Target, a YkgJ family cysteine cluster protein from a Candidatus Aminicenantes bacterium: MSFFHSSDSLAFNLNLHSPFDFICLKCCSCCYQRHIELNELEIARLSQFLEIPESELIKKFLIPGQKPSLRTKEDGSCIFLNQAGCQIHPARPLVCRLYPLGLLFGQDGEEKWGLMPTHPDCLGIFVQEKTLEEYLLSQGAIPYLQFERQLRNKGK

Starting binder, a nanobody: QVQLVESGGGLVQAGDSLRLSCAASGRTFSTAAMGWFRQALGKEREFVAVIFSPGGATYYTDSVKGRFTISRDNAKNTVYLQMNSLKPEDTAVYYCARHKSDGPGIINLGEDPFYWGQGTQVTVSS

The two are predicted to dock like this:
């Protein structure tokens, strides 16, 4: 039986000043086969966007666990994906704002940024017209990143 | 419950290769980031390598880059560490770990992993 194996090694050698930009062409290939856990901020913002209580959001759209995660449909796609695209794009979680970037918090507390492999069918285009920080700002990622940093500091 | 069982350790000469295996049982192996840590005698446990899920992106501590390769086989619920060009400094107990998942693009190496194996000894003589 065939199976999936690991991809190439990542360097995690980017920082906020590195040249980076990514132009999403909204093909939504990145919405398949993803495990996306939500923190309290993400749940609250999604609840506000959908105009439903958090308890209803959790019950209908999330899988319970130590950290709730987005449900997937039978075809492996995110519960919020339809033929018109992502129904929650303005309120999407941090990892969906970071794509295709990865964030690693090292044992020394240093933030390291790297490029994650894109889905093979992803149509997005890499350019180097902005800095990584400007990209994050354009994706609305900053408030979500600040929350993640606070969570890491509380774990100290 | 999740159980992690490492195997493949042993005594080898410098320059030799070893392949470690970690058999995982329990839920959601295919959705978890998996890693290897090691602890040399008298030292704190240190990060060696991690493999993300899905897509298989990897990251390594500097001292093993180019020599060690982490991989996973989701059908067998198994993670591997191929260790080439072994050095005496690689002598340690090697632990497989399942990280707390914050999603496929975020990992915090400063947190203790969610589950650890029992460890397997690797000894590299000069």

The site combines target strands carrying Leu103, Leu104 and Phe105, a helical patch at Leu94, Val95 and Leu98, and loops bearing Leu10, Phe12, His35 and Glu37. The binder's CDR3 pairs with the Leu103–Phe105 backbone, while CDR2 lies against Phe12 and Met116. Numbering runs sequentially along each chain and follows no antibody scheme. Nothing here is measured: the structures are predictions, and each effect on binding is judged from the modelled interface. Every variant is built on, and compared with, the best design so far, called the incumbent.

The first variant puts lysine in place of Gly56, a CDR2 residue that grazes target Phe4 and Ser6. Predicted affinity is about the same. The lysine reaches target Ser7 and the binder shifts, trading some contacts for others with no apparent net gain.

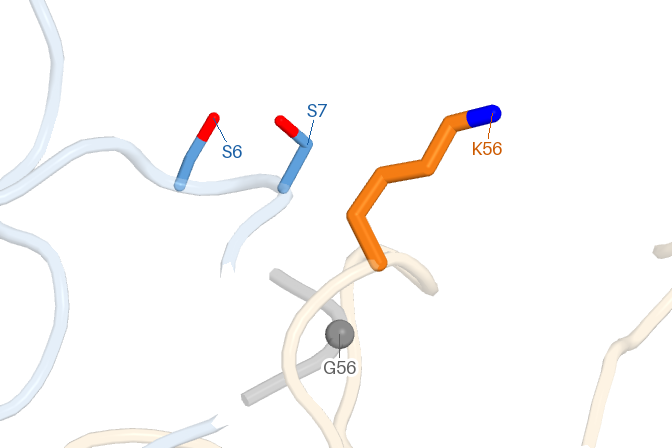
Lysine replaces Gly56 near target Ser6 and Ser7, with the old residue gray, the new one orange and the target blue. Each close-up shows one of several predicted models, with close polar atoms joined by dashes; only those that persist from model to model count as bonds in the text.

Next comes tryptophan in place of Ile106, which rests in CDR3 against target Leu94, Val95, Leu98 and Phe105. This is expected to hurt, and no reliable bound structure emerges. The patch is hydrophobic, but a large, rigid indole probably cannot fit it.

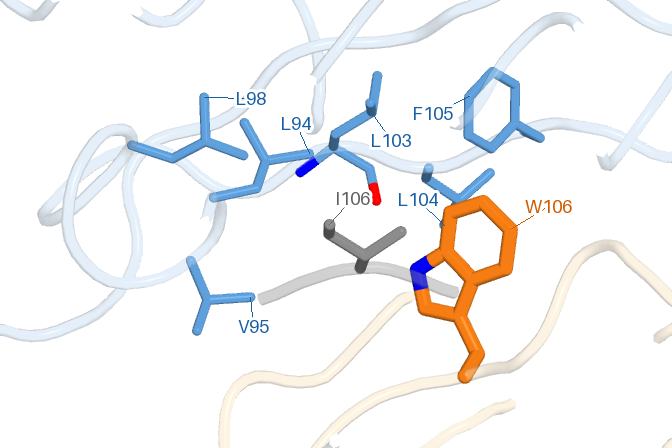
Tryptophan replaces Ile106, overlaid on the earlier pose near target Leu94, Val95, Leu98 and Phe105.

Isoleucine in place of the lightly touching Gly56 is computed to be neutral. It meets target Pro117, but that extra nonpolar contact seems to be worth little.

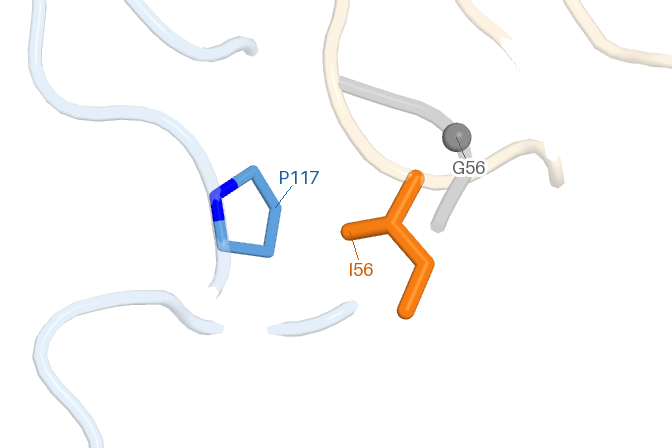
Isoleucine replaces Gly56 beside target Pro117, with the old binder overlaid on the new pose.

One variant puts asparagine in place of both Gly56 and Gly103, the latter a CDR3 residue that brushes target His35 and Val95. Predicted affinity is higher, and this becomes the incumbent. Asn56 lies against target Ser6 and Pro117, and Asn103 hydrogen-bonds to the backbone of target Gln33. Binder Ser101 also gains a hydrogen bond to target Glu37, and the framework engages target Gln107. The added polar contacts may explain the gain, though neither change can be credited alone.

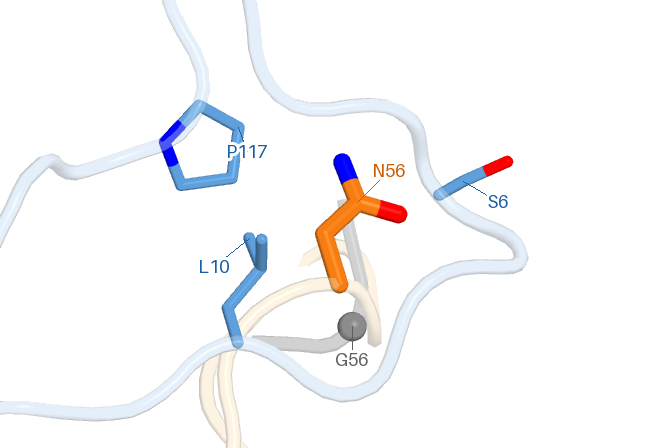
Asparagine replaces Gly56 near target Ser6, Leu10 and Pro117, with the old binder overlaid on the new pose.

Asparagine in place of Gly105 comes with leucine in place of Asn108. The glycine pairs with the backbone of target Leu103, and Asn108 touches target Phe105 and Arg152. Together the changes are computed to be unfavorable. Asn105 keeps the pairing and adds a hydrogen bond to target Arg34, but Leu108 loses Arg152, and binder Phe47 leaves target Gln107. These losses may outweigh the new bond.

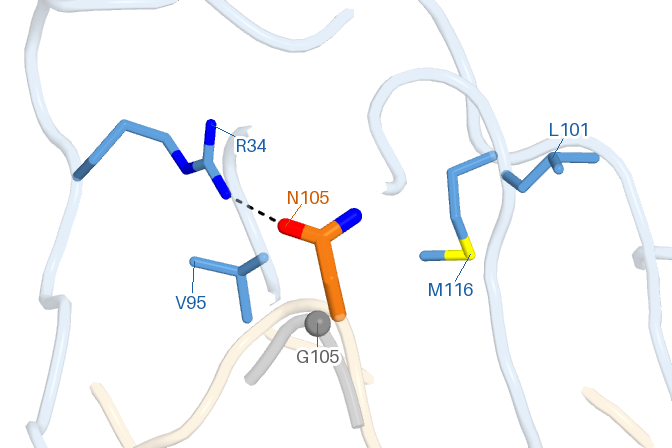
Asparagine replaces Gly105 among target Arg34, Val95, Leu101 and Met116.

Another pair is phenylalanine in place of Asp102, which touches target His35, and asparagine in place of Leu109, which covers target Leu104 and Gly106 and shares a backbone hydrogen bond with Phe105. Predicted affinity is far lower, with no dependable pose. Losing leucine's nonpolar cover is one plausible cause, but the phenylalanine could also contribute.

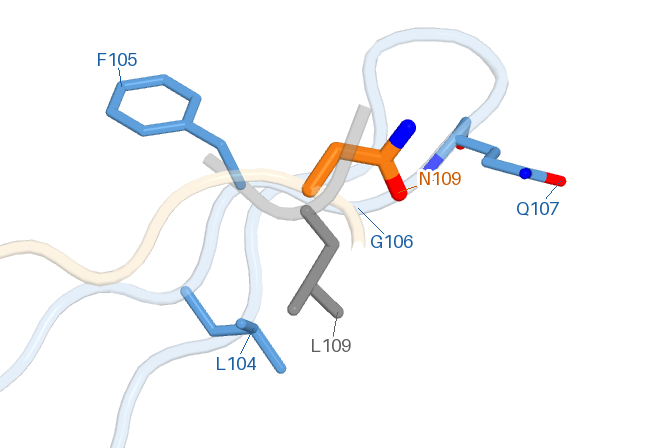
Asparagine replaces Leu109 beside target Leu104 through Gln107.

Arginine in place of Ser101, the partner of target Glu37, is combined with serine in place of Ile107, whose backbone bonds to target Leu103 and Phe105. The combination is expected to hurt. Arg101 forms a salt bridge with Glu37 but also approaches the like charge of target Lys67. Ser107 keeps the backbone bonds, although serine favors a strand less than isoleucine does. Either could be the cost.

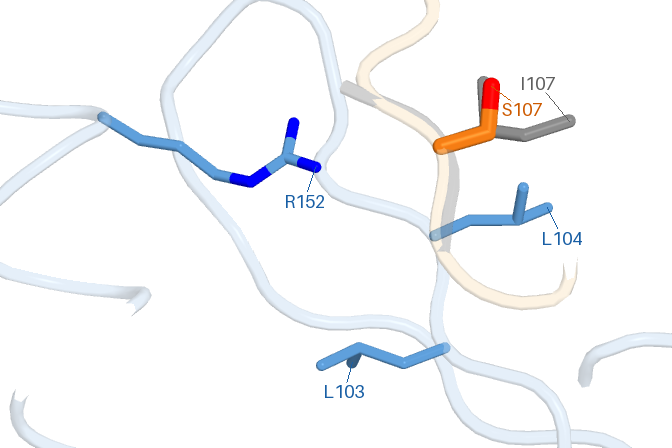
Serine replaces Ile107 near target Leu103, Leu104 and Arg152.

In CDR2, isoleucine in place of Gly55, which skims target Ser6, lowers predicted affinity. The new side chain reaches target Pro117, but the backbone hydrogen bond between binder Thr58 and target Leu10 disappears. The loop may need glycine's flexibility to make that bond.

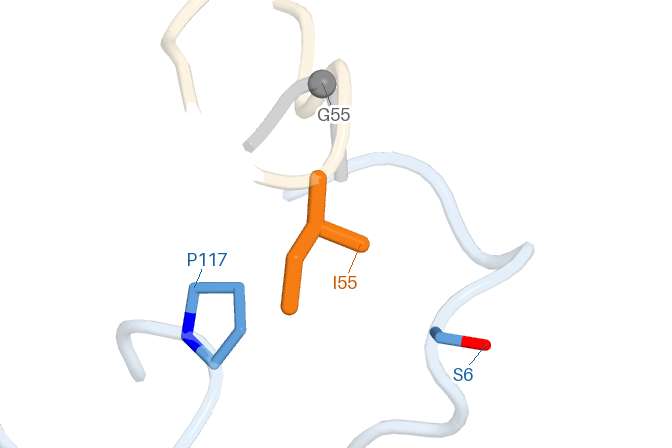
Isoleucine replaces Gly55 near target Ser6 and Pro117.

Phenylalanine is tried in place of Ile106, which in the incumbent touches target Leu94, Val95, Leu98, Leu103, Phe105 and Glu148. The change is computed to be unfavorable. The ring keeps Val95, Leu103 and Glu148 but loses the rest. As with tryptophan, an aromatic shape seems a poor match here.

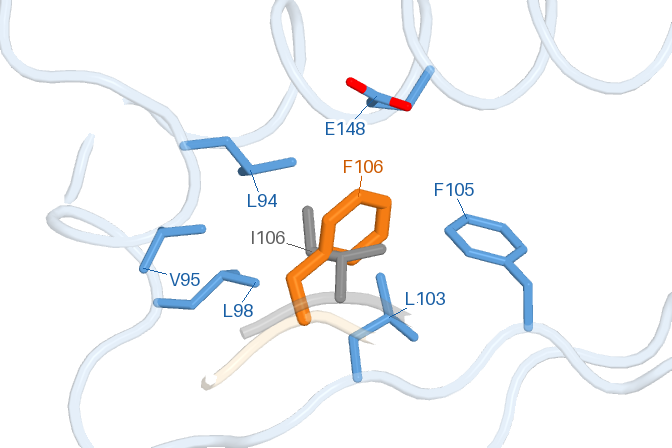
Phenylalanine replaces Ile106 among target Leu94, Val95, Leu98, Leu103, Phe105 and Glu148.

With histidine in place of Asp102, next to target His35, predicted affinity is essentially unchanged. His102 keeps that contact and adds a hydrogen bond from its backbone to target Glu37, while binder Ile107 settles on target Leu104. The acid appears dispensable, yet the new contacts bring no clear benefit.

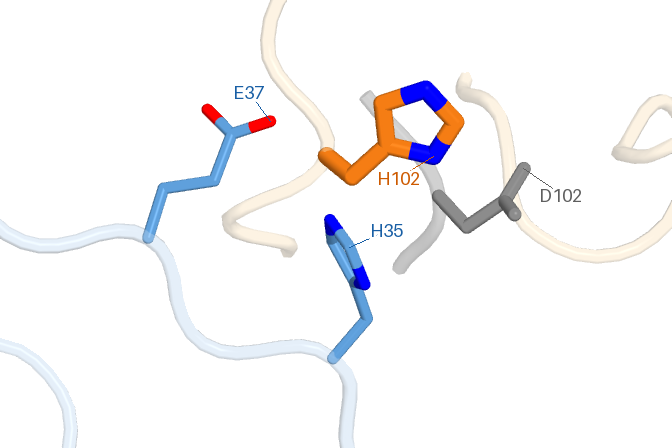
Histidine replaces Asp102 beside target His35 and Glu37.

Aspartate in place of Ser101 and arginine in place of Ile107 again alter the residues bonded to target Glu37 and the target strand. Predicted affinity is much lower, and no trustworthy pose is found. Aspartate may repel Glu37, and arginine brings charge to a largely nonpolar stretch, but their effects cannot be separated.

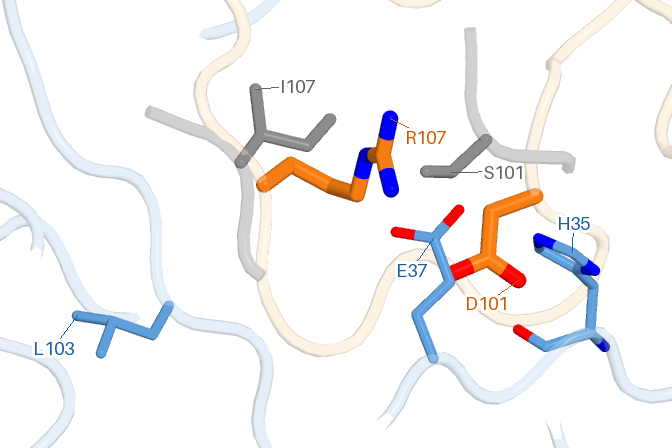
Aspartate replaces Ser101 and arginine replaces Ile107, near target His35, Glu37 and Leu103.

Methionine in place of Tyr59 removes a CDR2 ring that spans target Phe12, Leu104 and Lys112. This is expected to hurt. Of those partners methionine keeps only Leu104, and the binder shifts. A slender, flexible chain probably cannot stand in for the broad ring.

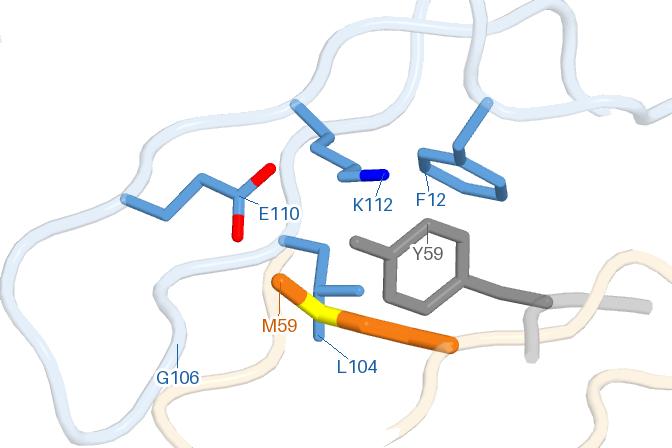
Methionine replaces Tyr59 near target Phe12, Leu104 and Lys112.

Aspartate in place of Asn56, which lies against target Ser6 and Pro117, is computed to be unfavorable. It loses both contacts and only grazes target Leu10. Since lysine and isoleucine were tolerated here earlier, the trouble may be negative charge specifically.

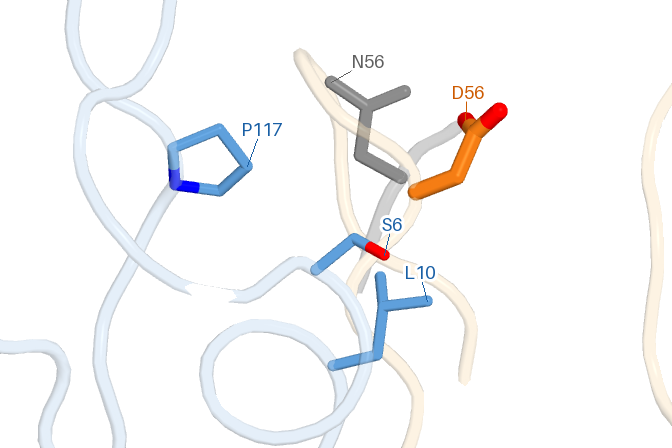
Aspartate replaces Asn56 near target Ser6, Leu10 and Pro117.

Serine in place of Leu109 is a single change to the residue covering target Leu104 and Gly106. Predicted affinity is far lower, and the complex cannot be modelled with confidence. This isolates the position and suggests that its hydrophobic bulk matters, consistent with the earlier variant containing Asn109.

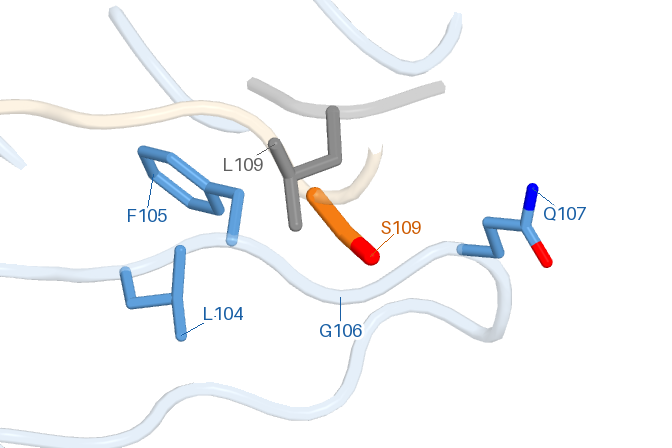
Serine replaces Leu109 beside target Leu104 through Gln107.

Leucine in place of Asp102, again beside target His35, is expected to help, and the variant becomes the incumbent. Leu102 keeps that contact, and binder Ile107 meets target Leu104. Removing an acid near target Glu37 may contribute, but histidine did that too, with the same Ile107 contact and no gain. Leucine's nonpolar shape may simply suit His35 better.

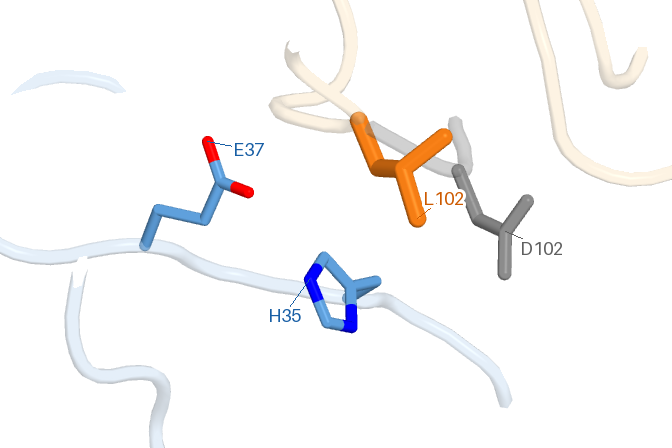
Leucine replaces Asp102 beside target His35 and Glu37.

Threonine in place of Gly110 adds a side chain where CDR3 passes lightly over target Phe105, Gly106 and Gln107. It is computed to be strongly unfavorable. Thr110 touches Gln107, and binder Asp112 even gains a salt bridge with target Arg152, so the contacts do not explain the result. Perhaps the loop needs a backbone conformation that favors glycine.

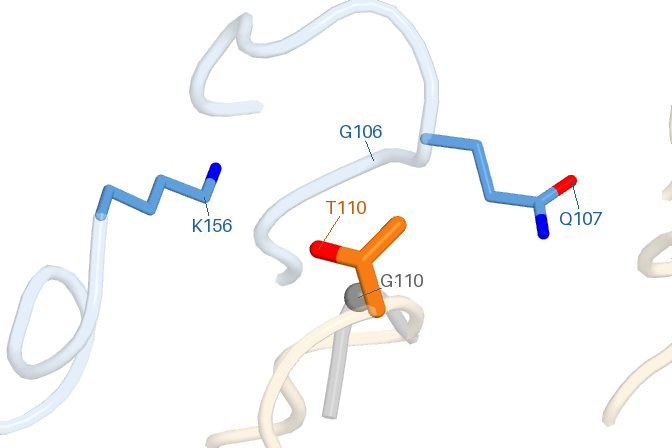
Threonine replaces Gly110 near target Gly106, Gln107 and Lys156.

In CDR1, leucine goes in place of Thr31, which has no consistent target contact in the incumbent. Predicted affinity is much higher, making this the new incumbent. Leu31 reaches target His35, while binder Phe52 trades target Leu104 for Leu10 and binder Tyr59 loses target Lys112. The longer nonpolar side chain probably joins binder Leu102 in covering the histidine ring.

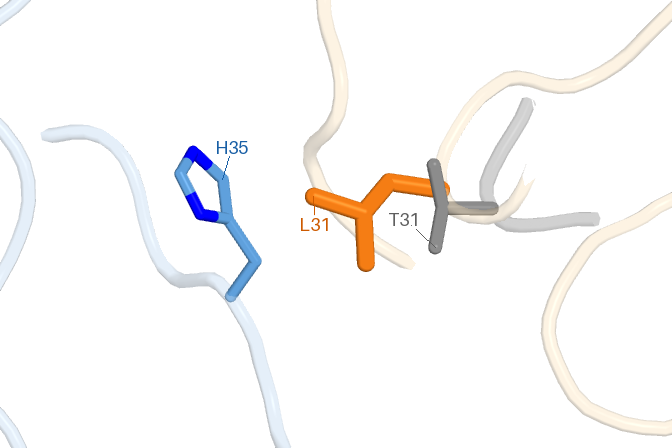
Leucine replaces Thr31 beside target His35.

Isoleucine in place of Tyr59 is paired with phenylalanine in place of Ile106. The tyrosine now touches target Ala11, Phe12 and Leu104, and Ile106 touches target Leu94, Val95 and Leu98. This is expected to hurt badly. The binder shifts, Phe106 loses Val95 and Leu98, and Leu31 leaves target His35. New hydrogen bonds from binder Asn108 to target Glu148 evidently do not compensate. The blame cannot be divided, though each position has already fared poorly when changed alone.

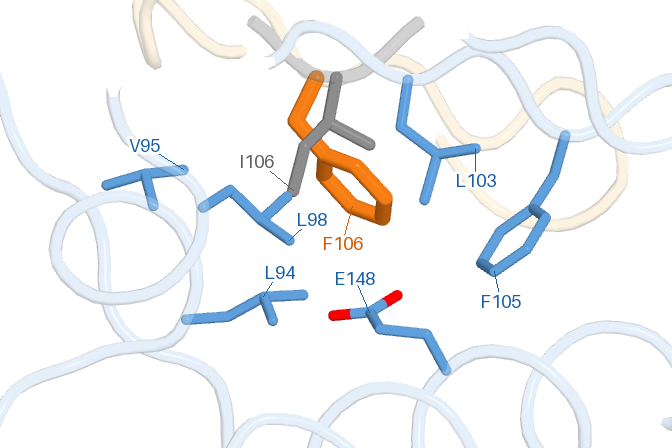
Phenylalanine replaces Ile106 among target Leu94, Val95, Leu98, Leu103, Phe105 and Glu148.

The best design overall carries Leu31, Asn56, Leu102 and Asn103. Its modelled interface is confident, and its predicted affinity is far higher than that of the starting nanobody.

Its sequence: QVQLVESGGGLVQAGDSLRLSCAASGRTFSLAAMGWFRQALGKEREFVAVIFSPGNATYYTDSVKGRFTISRDNAKNTVYLQMNSLKPEDTAVYYCARHKSLNPGIINLGEDPFYWGQGTQVTVSS

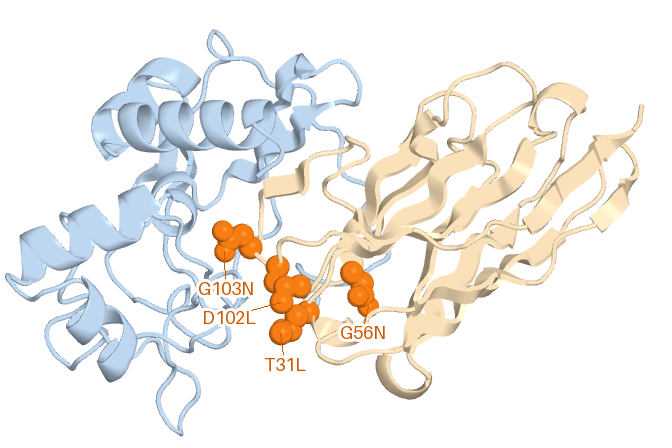
The final complex, with the target pale blue, the binder pale orange and the changed side chains as orange spheres.

The predictions favor a binder whose CDR3 pairs with the backbone of target Leu103 and Phe105 through binder Gly105, Ile107 and Leu109. Around that pairing, they favor a branched aliphatic side chain at 106 for the target's helical patch, leucine at 109 over target Leu104, and the ring of Tyr59 across target Phe12 and Leu104. Target His35 appears best served by leucines at binder positions 31 and 102. Neutral polar residues at 101 and 103 supply hydrogen bonds to target Glu37 in the final model, although their individual value is untested.

The predictions argue against aromatics at binder position 106, small polar residues at 109, aspartate at 56, and branched side chains in place of Gly55 or Gly110. Here an added hydrogen bond or salt bridge is no guarantee of higher predicted affinity, and the more promising course is to preserve the backbone pairing and fit nonpolar side chains closely around it.